The target was 6-phosphogluconolactonase from Neoptera.

Target sequence: MTIIKVIDEEEIIRKLSTYIQKISNDAILNRNKFVVGLSGGSVVKYLCEGLPQVETDWSKWTLAFCDERVVPEDSSDSTFGIYKKDLIPKTELKESQFITIKQGATAQETAKDYIEKLRKVFGGDDFKFDLLLLGMGPDGHTCSLFPGHKWLEETEDKVAAITDSPKPPPERITLTYPVINGARNCILAISGAGKSERAKRILKDKEDLPAGRVKPTDGSLYGILDEEAAVHW

Starting nanobody, numbered sequentially rather than by an antibody scheme: QVQLQESGGGLVQPGGSLRLSCIASGRIDSDYVIGWFRQVPGKERTFVSGIKLGDDTLYYVNSVKGRFTISRDRAKNTVYLQMNSLKPEDTAVYYCAALDAEEFEYYWGQGTQVTVSS

Backbone model:
Amino acid sequence: MTIIKVIDEEEIIRKLSTYIQKISNDAILNRNKFVVGLSGGSVVKYLCEGLPQVETDWSKWTLAFCDERVVPEDSSDSTFGIYKKDLIPKTELKESQFITIKQGATAQETAKDYIEKLRKVFGGDDFKFDLLLLGMGPDGHTCSLFPGHKWLEETEDKVAAITDSPKPPPERITLTYPVINGARNCILAISGAGKSERAKRILKDKEDLPAGRVKPTDGSLYGILDEEAAVHW
Amino acid sequence: QVQLQESGGGLVQPGGSLRLSCIASGRIDSDYVIGWFRQVPGKERTFVSGIKLGDDTLYYVNSVKGRFTISRDRAKNTVYLQMNSLKPEDTAVYYCAALDAEEFEYYWGQGTQVTVSS
Repeated sequence: MTIIKVIDEEEIIRKLSTYIQKISNDAILNRNKFVVGLSGGSVVKYLCEGLPQVETDWSKWTLAFCDERVVPEDSSDSTFGIYKKDLIPKTELKESQFITIKQGATAQETAKDYIEKLRKVFGGDDFKFDLLLLGMGPDGHTCSLFPGHKWLEETEDKVAAITDSPKPPPERITLTYPVINGARNCILAISGAGKSERAKRILKDKEDLPAGRVKPTDGSLYGILDEEAAVHW
Repeated sequence: QVQLQESGGGLVQPGGSLRLSCIASGRIDSDYVIGWFRQVPGKERTFVSGIKLGDDTLYYVNSVKGRFTISRDRAKNTVYLQMNSLKPEDTAVYYCAALDAEEFEYYWGQGTQVTVSS
């Protein structure tokens, strides 16, 4: 894992944008496409502020979600809903480039549909993302892979339906570790003093928490932390 | 500090109804969800229903949809859970909670017992 310490959240946004620009342009040069997985939470803010500054061929981007809330698109809980409002107007991205969840379906139907959509994106069953942009919750979760959930042991299904999320909304879909650890690049962006204890537990103490299980087998893992989040590192 | 106080639990027959109340005091941000968890002995607390303070978004776990209704009285700083068509499976200790989903910060009430049996 490559650890990158910066002064503050503004520097997280700048550094994250620099990595995204390089990774997207390398993917486009070598494979004529860039397939990226997006997260909610703090990652939304970083991308909405940073991506408008990125120089890339936006027409080559395909944007999927590392996890998503199974809610209407116009709900305040929709991750895509926030990107649609706050990112798309600031870039050349079109709504059609986003791989979104099926509306009006159960969590199980949504996960099954999302697998089929990803199968079409990748042209098969090898869901090898060029970049996954991951967050880390205070409990050490990433995506919707929560401590103590059975989905931490999933080795077969590529997208899991969650109906018992420990926080609302209760229904979600999530990429699983077979997909996450198959990616070419993963980035964890962590800011603020409120994240410092869990950053220590995962990065320094090597506790077995969900975000600590992100270990790309044939890819790169980057951690970008500000000084407040990195106080114990 | 946030403090939460539940009331309204009790013993009821299957098919019956109860109304739980949770009075919240202290400073609670608009991004918080106030709602209800329940716990059966020997198991973890599980989410039941909640309301997001900033926009009144309502949440229900699938097993209670159509039977339970969550509501809020802003003037009284009180959240209500109307529980209808109660089943033996609904028997649990019900805890009011205030939670910040981003920070995983939870404030808990003391719990109120709900028992559904003939």

Every structure and binding outcome reported here was predicted by computation, and none was measured.

## Round 1: L99I, A101L, F104E

With L99I, A101L and F104E in the binder's CDR3, predicted affinity rose over that of the starting design, and the variant became the reference. Ile99 lay against target Pro168, as leucine had. Leu101 lost alanine's backbone hydrogen bond to target Lys167 and only grazed Pro168. Phe104 had contacted target Pro138, Asp139, Pro166 and Lys167, whereas Glu104 kept Pro138 and Lys167 and formed a salt bridge with the lysine. That charge pairing plausibly helped, but this round did not separate the three replacements.

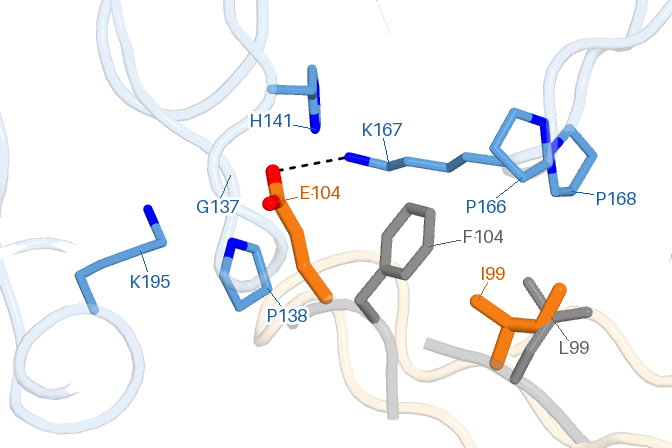
F104E and L99I near target Pro138, Lys167 and Pro168, with old side chains in gray, new ones in orange and target residues in blue. Each close-up shows one of several predicted models, with close polar atoms joined by dashes; a bond that most other predictions lack is treated as absent in the text.

## Round 2: K52D

K52D in CDR2 sharply decreased predicted affinity and was discarded. Lys52 had formed a hydrogen bond with target Ser76 and a salt bridge with Asp77. The variant could not be placed reliably on the target, probably because a short, negative side chain could not replace those bonds and would repel Asp77.

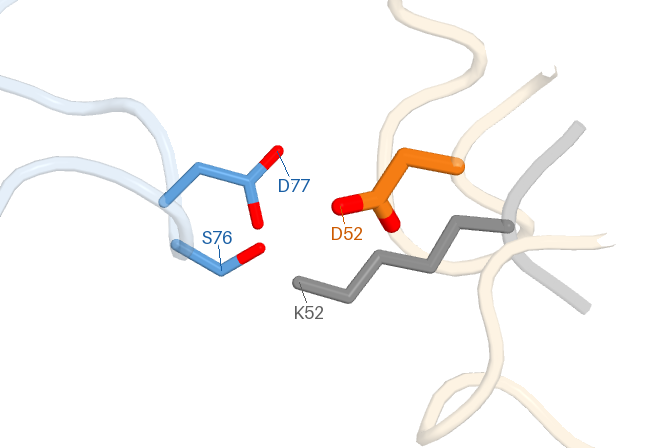
K52D beside target Ser76 and Asp77.

## Round 3: D31N

After D31N in CDR1, the modelled interaction got stronger, and the replacement was carried forward. It removed a negative charge with little change in shape. Neither Asp31 nor Asn31 touched the target consistently, so the contacts did not explain the gain.

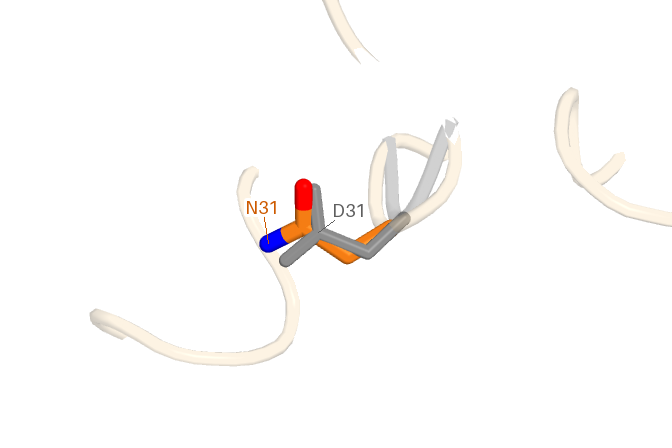
D31N, with no target residue close enough to be drawn.

## Round 4: Y106R

Y106R in CDR3 lowered predicted affinity, and the reference was retained. Like tyrosine, Arg106 hydrogen-bonded to the backbone of target Pro166, so that bond alone did not account for the preference. Losing the rigid ring, or adding positive charge near target Lys167, may have been unfavorable.

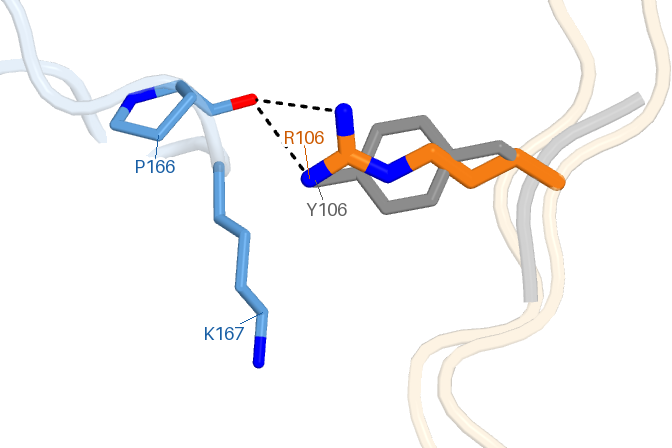
Y106R beside target Pro166 and Lys167.

## Round 5: V33W, T57I, Y59H

Combining V33W in CDR1 with T57I and Y59H in CDR2 made the modelled interaction much weaker, and none was kept. Trp33 contacted target Pro168 as valine had, and Ile57, like threonine, only brushed the loop around target Ser76. His59 preserved tyrosine's hydrogen bond to target Asp77 and its contacts with Pro169 and Pro170, but no longer packed against Asp77 or Pro168. Binder Glu104 also lost its packing against target Lys167 and gained a salt bridge with Lys195. The smaller ring at position 59 was a plausible cause, although it was not isolated.

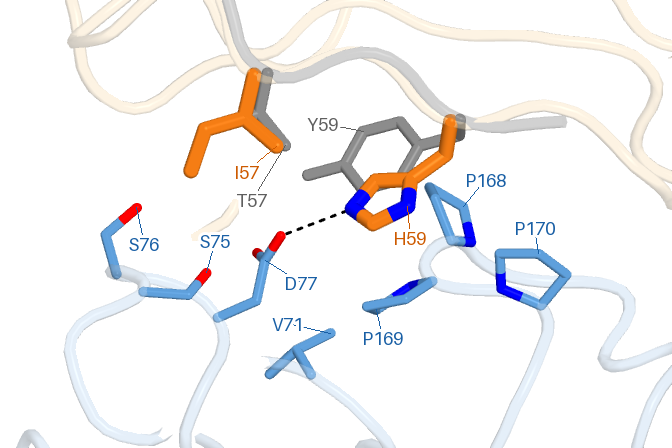
Y59H and T57I near target Ser76, Asp77 and Pro168 to Pro170.

## Round 6: K52L, T57R, I99F

Predicted affinity fell with K52L and T57R in CDR2 and I99F in CDR3, leaving the reference unchanged. Nonpolar Leu52 gave up lysine's bonds to target Ser76 and Asp77, Arg57 reached target Pro72, and Phe99 stayed against Pro168.

The binder also shifted on the target. Its framework Phe47 gained a backbone hydrogen bond with Pro166 and contact with Lys167, and its Leu101 met Asp77. Meanwhile, binder Asp55, Tyr59 and Glu104 lost their links to target Ser76, Pro168 and Pro138, respectively. The new contacts apparently did not make up for the losses, which could not be assigned to a single replacement.

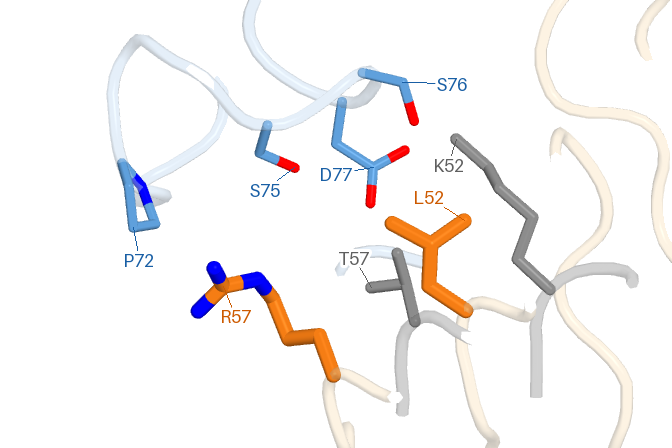
K52L and T57R near target Pro72, Ser75, Ser76 and Asp77.

## Round 7: Y59V

Y59V alone caused a large fall in predicted affinity and was not adopted. Tyr59 had hydrogen-bonded to target Asp77 while lying across that residue and Pro168 to Pro170. With valine, no dependable binding arrangement emerged. Proline rings stack well against aromatic faces, and a small branched side chain probably could not cover this surface.

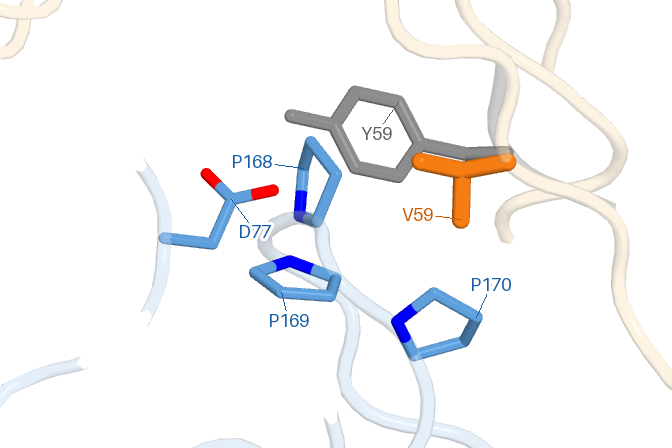
Y59V laid onto the earlier design's pose, with target Asp77 and Pro168 to Pro170.

## Round 8: E103D

E103D in CDR3 left predicted affinity essentially unchanged, so the reference kept Glu103. Both acids made only glancing contact with target Pro138, which suggested that side-chain length mattered little at this peripheral position.

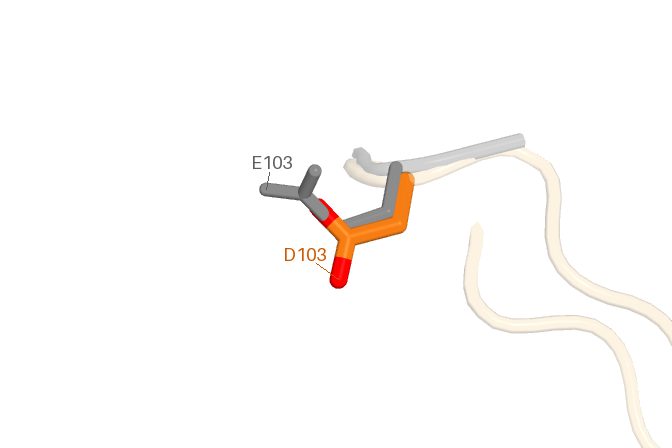
E103D, with no target residue near enough to be shown.

## Round 9: T57W, L101I, E104N

When T57W, L101I and E104N were made together, predicted affinity decreased steeply, and the set was rejected. In the reference, Thr57 had lightly touched target Ser76 and Asp77, Leu101 had skimmed Lys167 and Pro168, and Glu104 had formed its salt bridge with Lys167. The variant's position on the target was too uncertain to assign contacts. Neutral asparagine could not form that bridge, but the bulk of Trp57 or the altered branching of Ile101 might also have contributed.

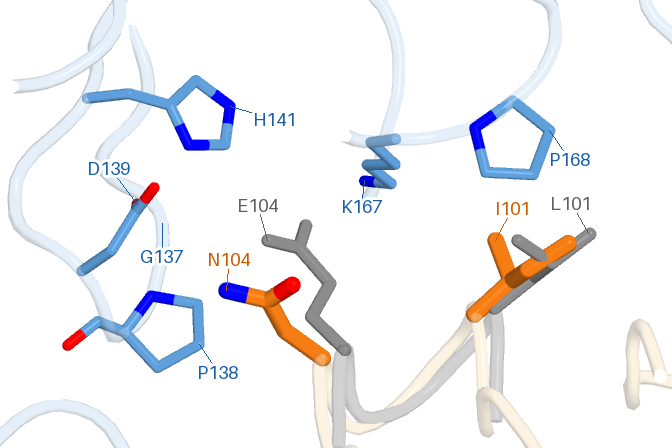
E104N and L101I laid onto the earlier design's pose, near target Pro138, Lys167 and Pro168.

## Round 10: E103L, E104D, Y106F

The CDR3 replacements E103L, E104D and Y106F weakened the modelled interaction and were dropped. Leu103 remained at the fringe of target Pro138, and Asp104 preserved glutamate's packing and its salt bridge with Lys167. Phe106, lacking a hydroxyl, lost the hydrogen bond to the target's Pro166 backbone and rested against Lys167 instead. This was the most visible change, though the shorter acid or the charge removed at position 103 could have shared the blame.

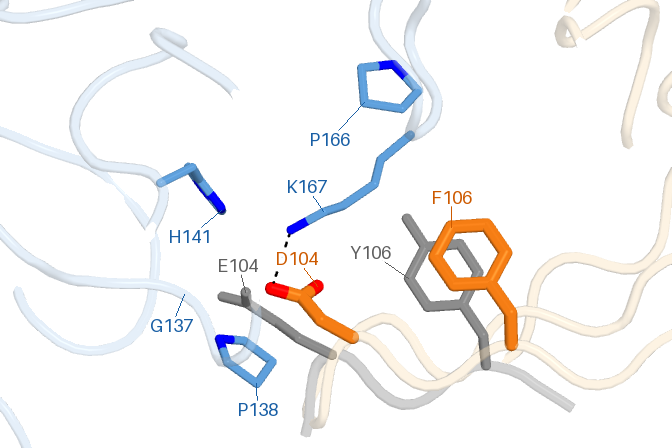
E104D and Y106F near target Pro138, Pro166 and Lys167.

## Round 11: Y59S, L101I, E103K

With Y59S, L101I and E103K, predicted affinity fell markedly, and the reference stood. No trustworthy placement of the variant was obtained. Serine kept a hydroxyl at position 59 but removed the ring that had covered target Pro168 to Pro170, while Leu101 and Glu103 had been only marginal contacts. By analogy with Y59V, losing the ring may have been sufficient, although the other replacements could not be excluded.

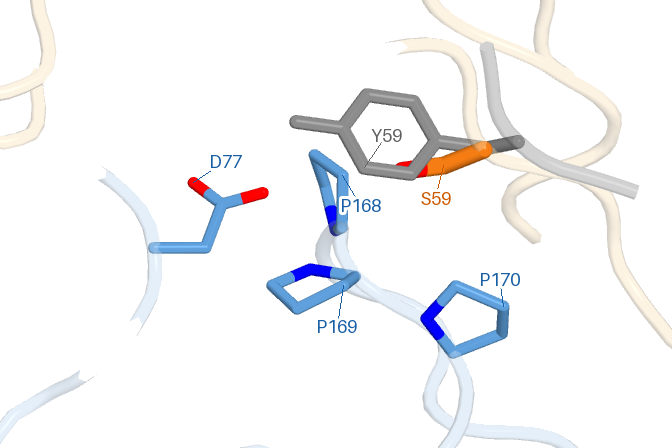
Y59S beside target Asp77 and Pro168 to Pro170.

## Round 12: Y106L

The modelled interaction got weaker with Y106L, which was not retained. Leucine could not reproduce tyrosine's hydrogen bond to the backbone of target Pro166 and only brushed Lys167. Binder Glu104 also stopped packing against Lys167, suggesting that tyrosine helped hold this part of CDR3 against the target loop.

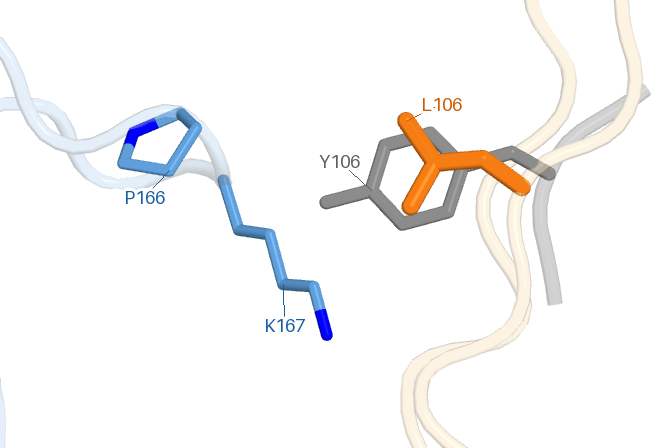
Y106L next to target Pro166 and Lys167.

## Round 13: Y59F

Y59F produced a large decrease in predicted affinity, so tyrosine stayed in the reference. Phe59 still covered target Pro168 to Pro170 but lost both the hydrogen bond and the packing with Asp77. Binder Asp55 also lost its hydrogen bond to target Ser76. Covering the prolines was apparently not enough when the side chain no longer reached Asp77.

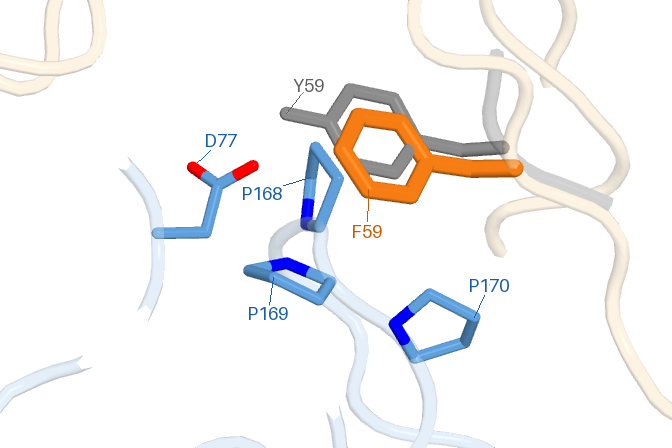
Y59F facing target Asp77 and Pro168 to Pro170.

## Round 14: E104F

E104F, which restored the starting residue, decreased predicted affinity and was set aside. Phe104 contacted target Pro138, Asp139 and Lys167 but could not form glutamate's salt bridge. This reversal isolated one replacement from round 1 and suggested that, in this reference, pairing with the lysine's charge was worth more than broader nonpolar contact.

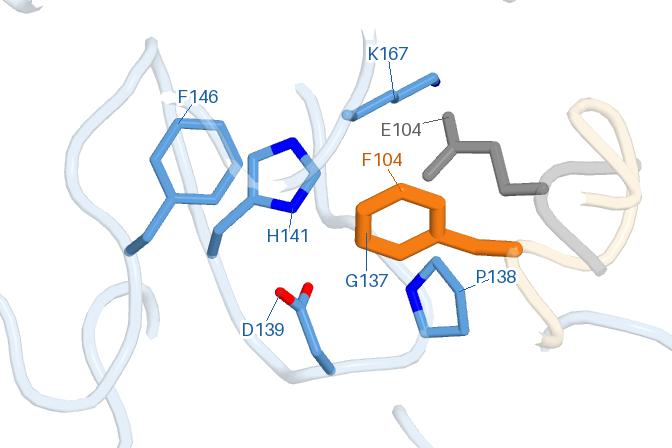
E104F near target Pro138, Asp139 and Lys167.

## Round 15: L101Q

Predicted affinity fell after L101Q, and Leu101 was kept. Leucine had lightly touched target Lys167 and Pro168, whereas glutamine lightly touched Asp77 and Pro168 and formed no hydrogen bond with the target. Binder Glu104 lost its packing against Lys167, so the cost may have come indirectly, through the positioning of CDR3.

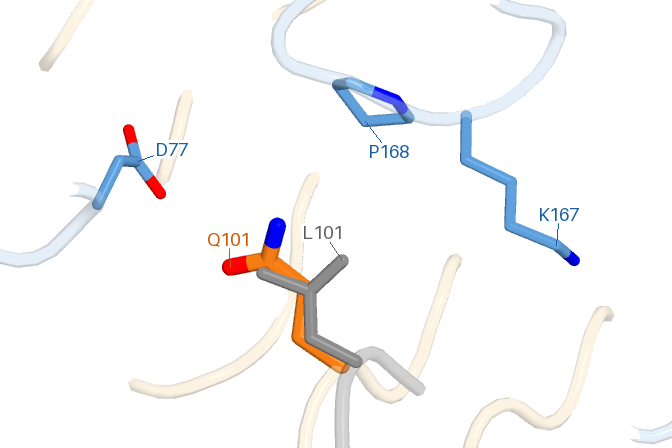
L101Q near target Asp77, Lys167 and Pro168.

## Round 16: Y59W

Y59W increased predicted affinity, and the variant became the new reference. Trp59 lacked tyrosine's hydrogen bond to target Asp77 but, unlike phenylalanine or histidine, packed against both Asp77 and the full run of Pro168 to Pro170. Its broad ring system apparently made that bond dispensable.

The framework also engaged further: binder Phe47 and Asn62 gained backbone-to-backbone hydrogen bonds with target Pro166 and Thr163, respectively, and Phe47 met Lys167. These gains seemed to outweigh the lost links from binder Val33 to target Pro168, Asp55 to Ser76, and Glu104 to Pro138.

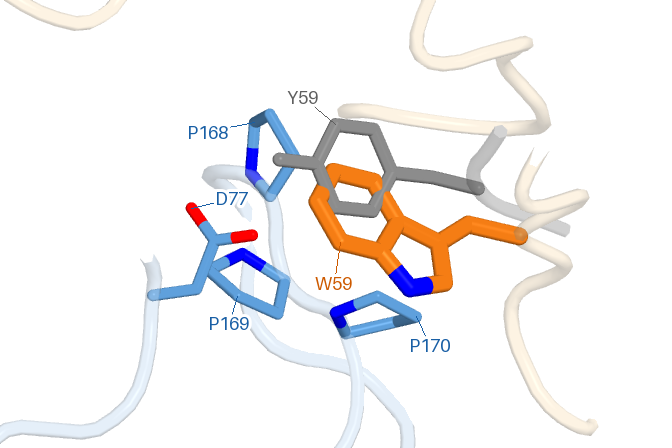
Y59W alongside target Asp77 and Pro168 to Pro170.

## Round 17: Y106N

Y106N weakened the modelled interaction and was not carried forward. In the new reference, Tyr106 only grazed target Lys167 and Pro168, and Asn106 made no consistent contact at all. So small a change in contacts explained little, though tyrosine may also have supported the shape of CDR3.

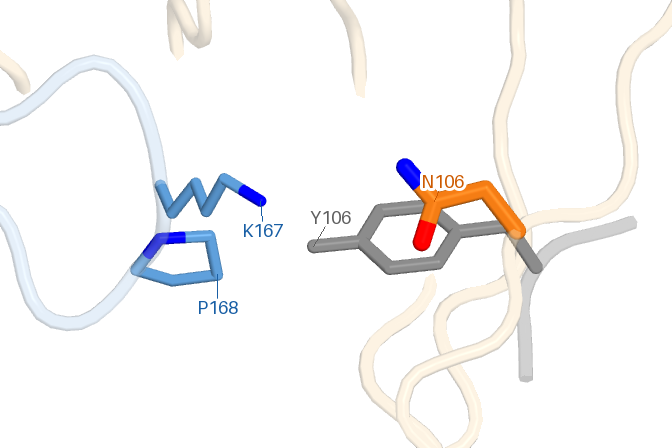
Y106N near target Lys167 and Pro168.

## Final design and interface preferences

The best design was the reference from round 16, carrying D31N, Y59W, L99I, A101L and F104E. Its predicted affinity was far higher than that of the starting design, and its interface was modelled with confidence.

Final sequence: QVQLQESGGGLVQPGGSLRLSCIASGRIDSNYVIGWFRQVPGKERTFVSGIKLGDDTLWYVNSVKGRFTISRDRAKNTVYLQMNSLKPEDTAVYYCAAIDLEEEEYYWGQGTQVTVSS

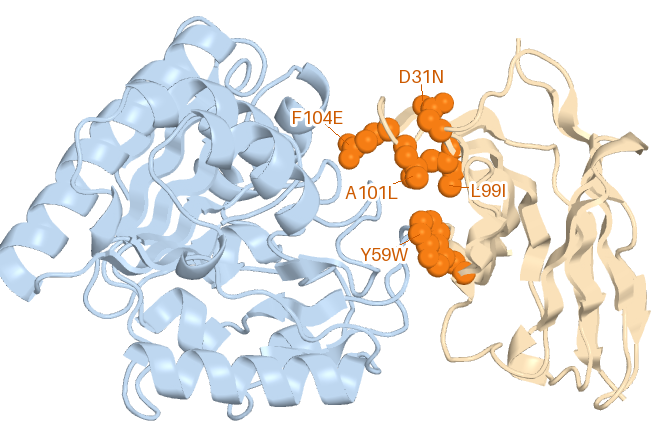
The final complex, with the target in pale blue, the binder in pale orange and the side chains that differ from the start as orange spheres.

The predictions favored a binder that covered the target's proline-rich loop, Pro166 to Pro170, while also holding Ser76 and Asp77. Binder position 59 joined these surfaces and called for a large aromatic side chain, with tryptophan ahead of tyrosine. Position 52 was best served by lysine, whose reach and positive charge suited target Ser76 and Asp77. Nonpolar Ile99 and framework Phe47 added packing against the prolines, and Phe47 also paired with the loop's backbone. Other framework contacts, never varied directly, completed the interface: binder Thr46 with target Pro166, Val61 with Asp164, Asn62 with Thr163, and Lys65 in a salt bridge with Glu171.

The predictions also favored Asn31, Leu101, Glu104 and Tyr106 in the binder over the alternatives tested singly, although none was among the final design's firm contacts. They argued against a smaller side chain at position 59, an acid at 52, glutamine at 101, phenylalanine at 104 and any of the tested substitutes for Tyr106.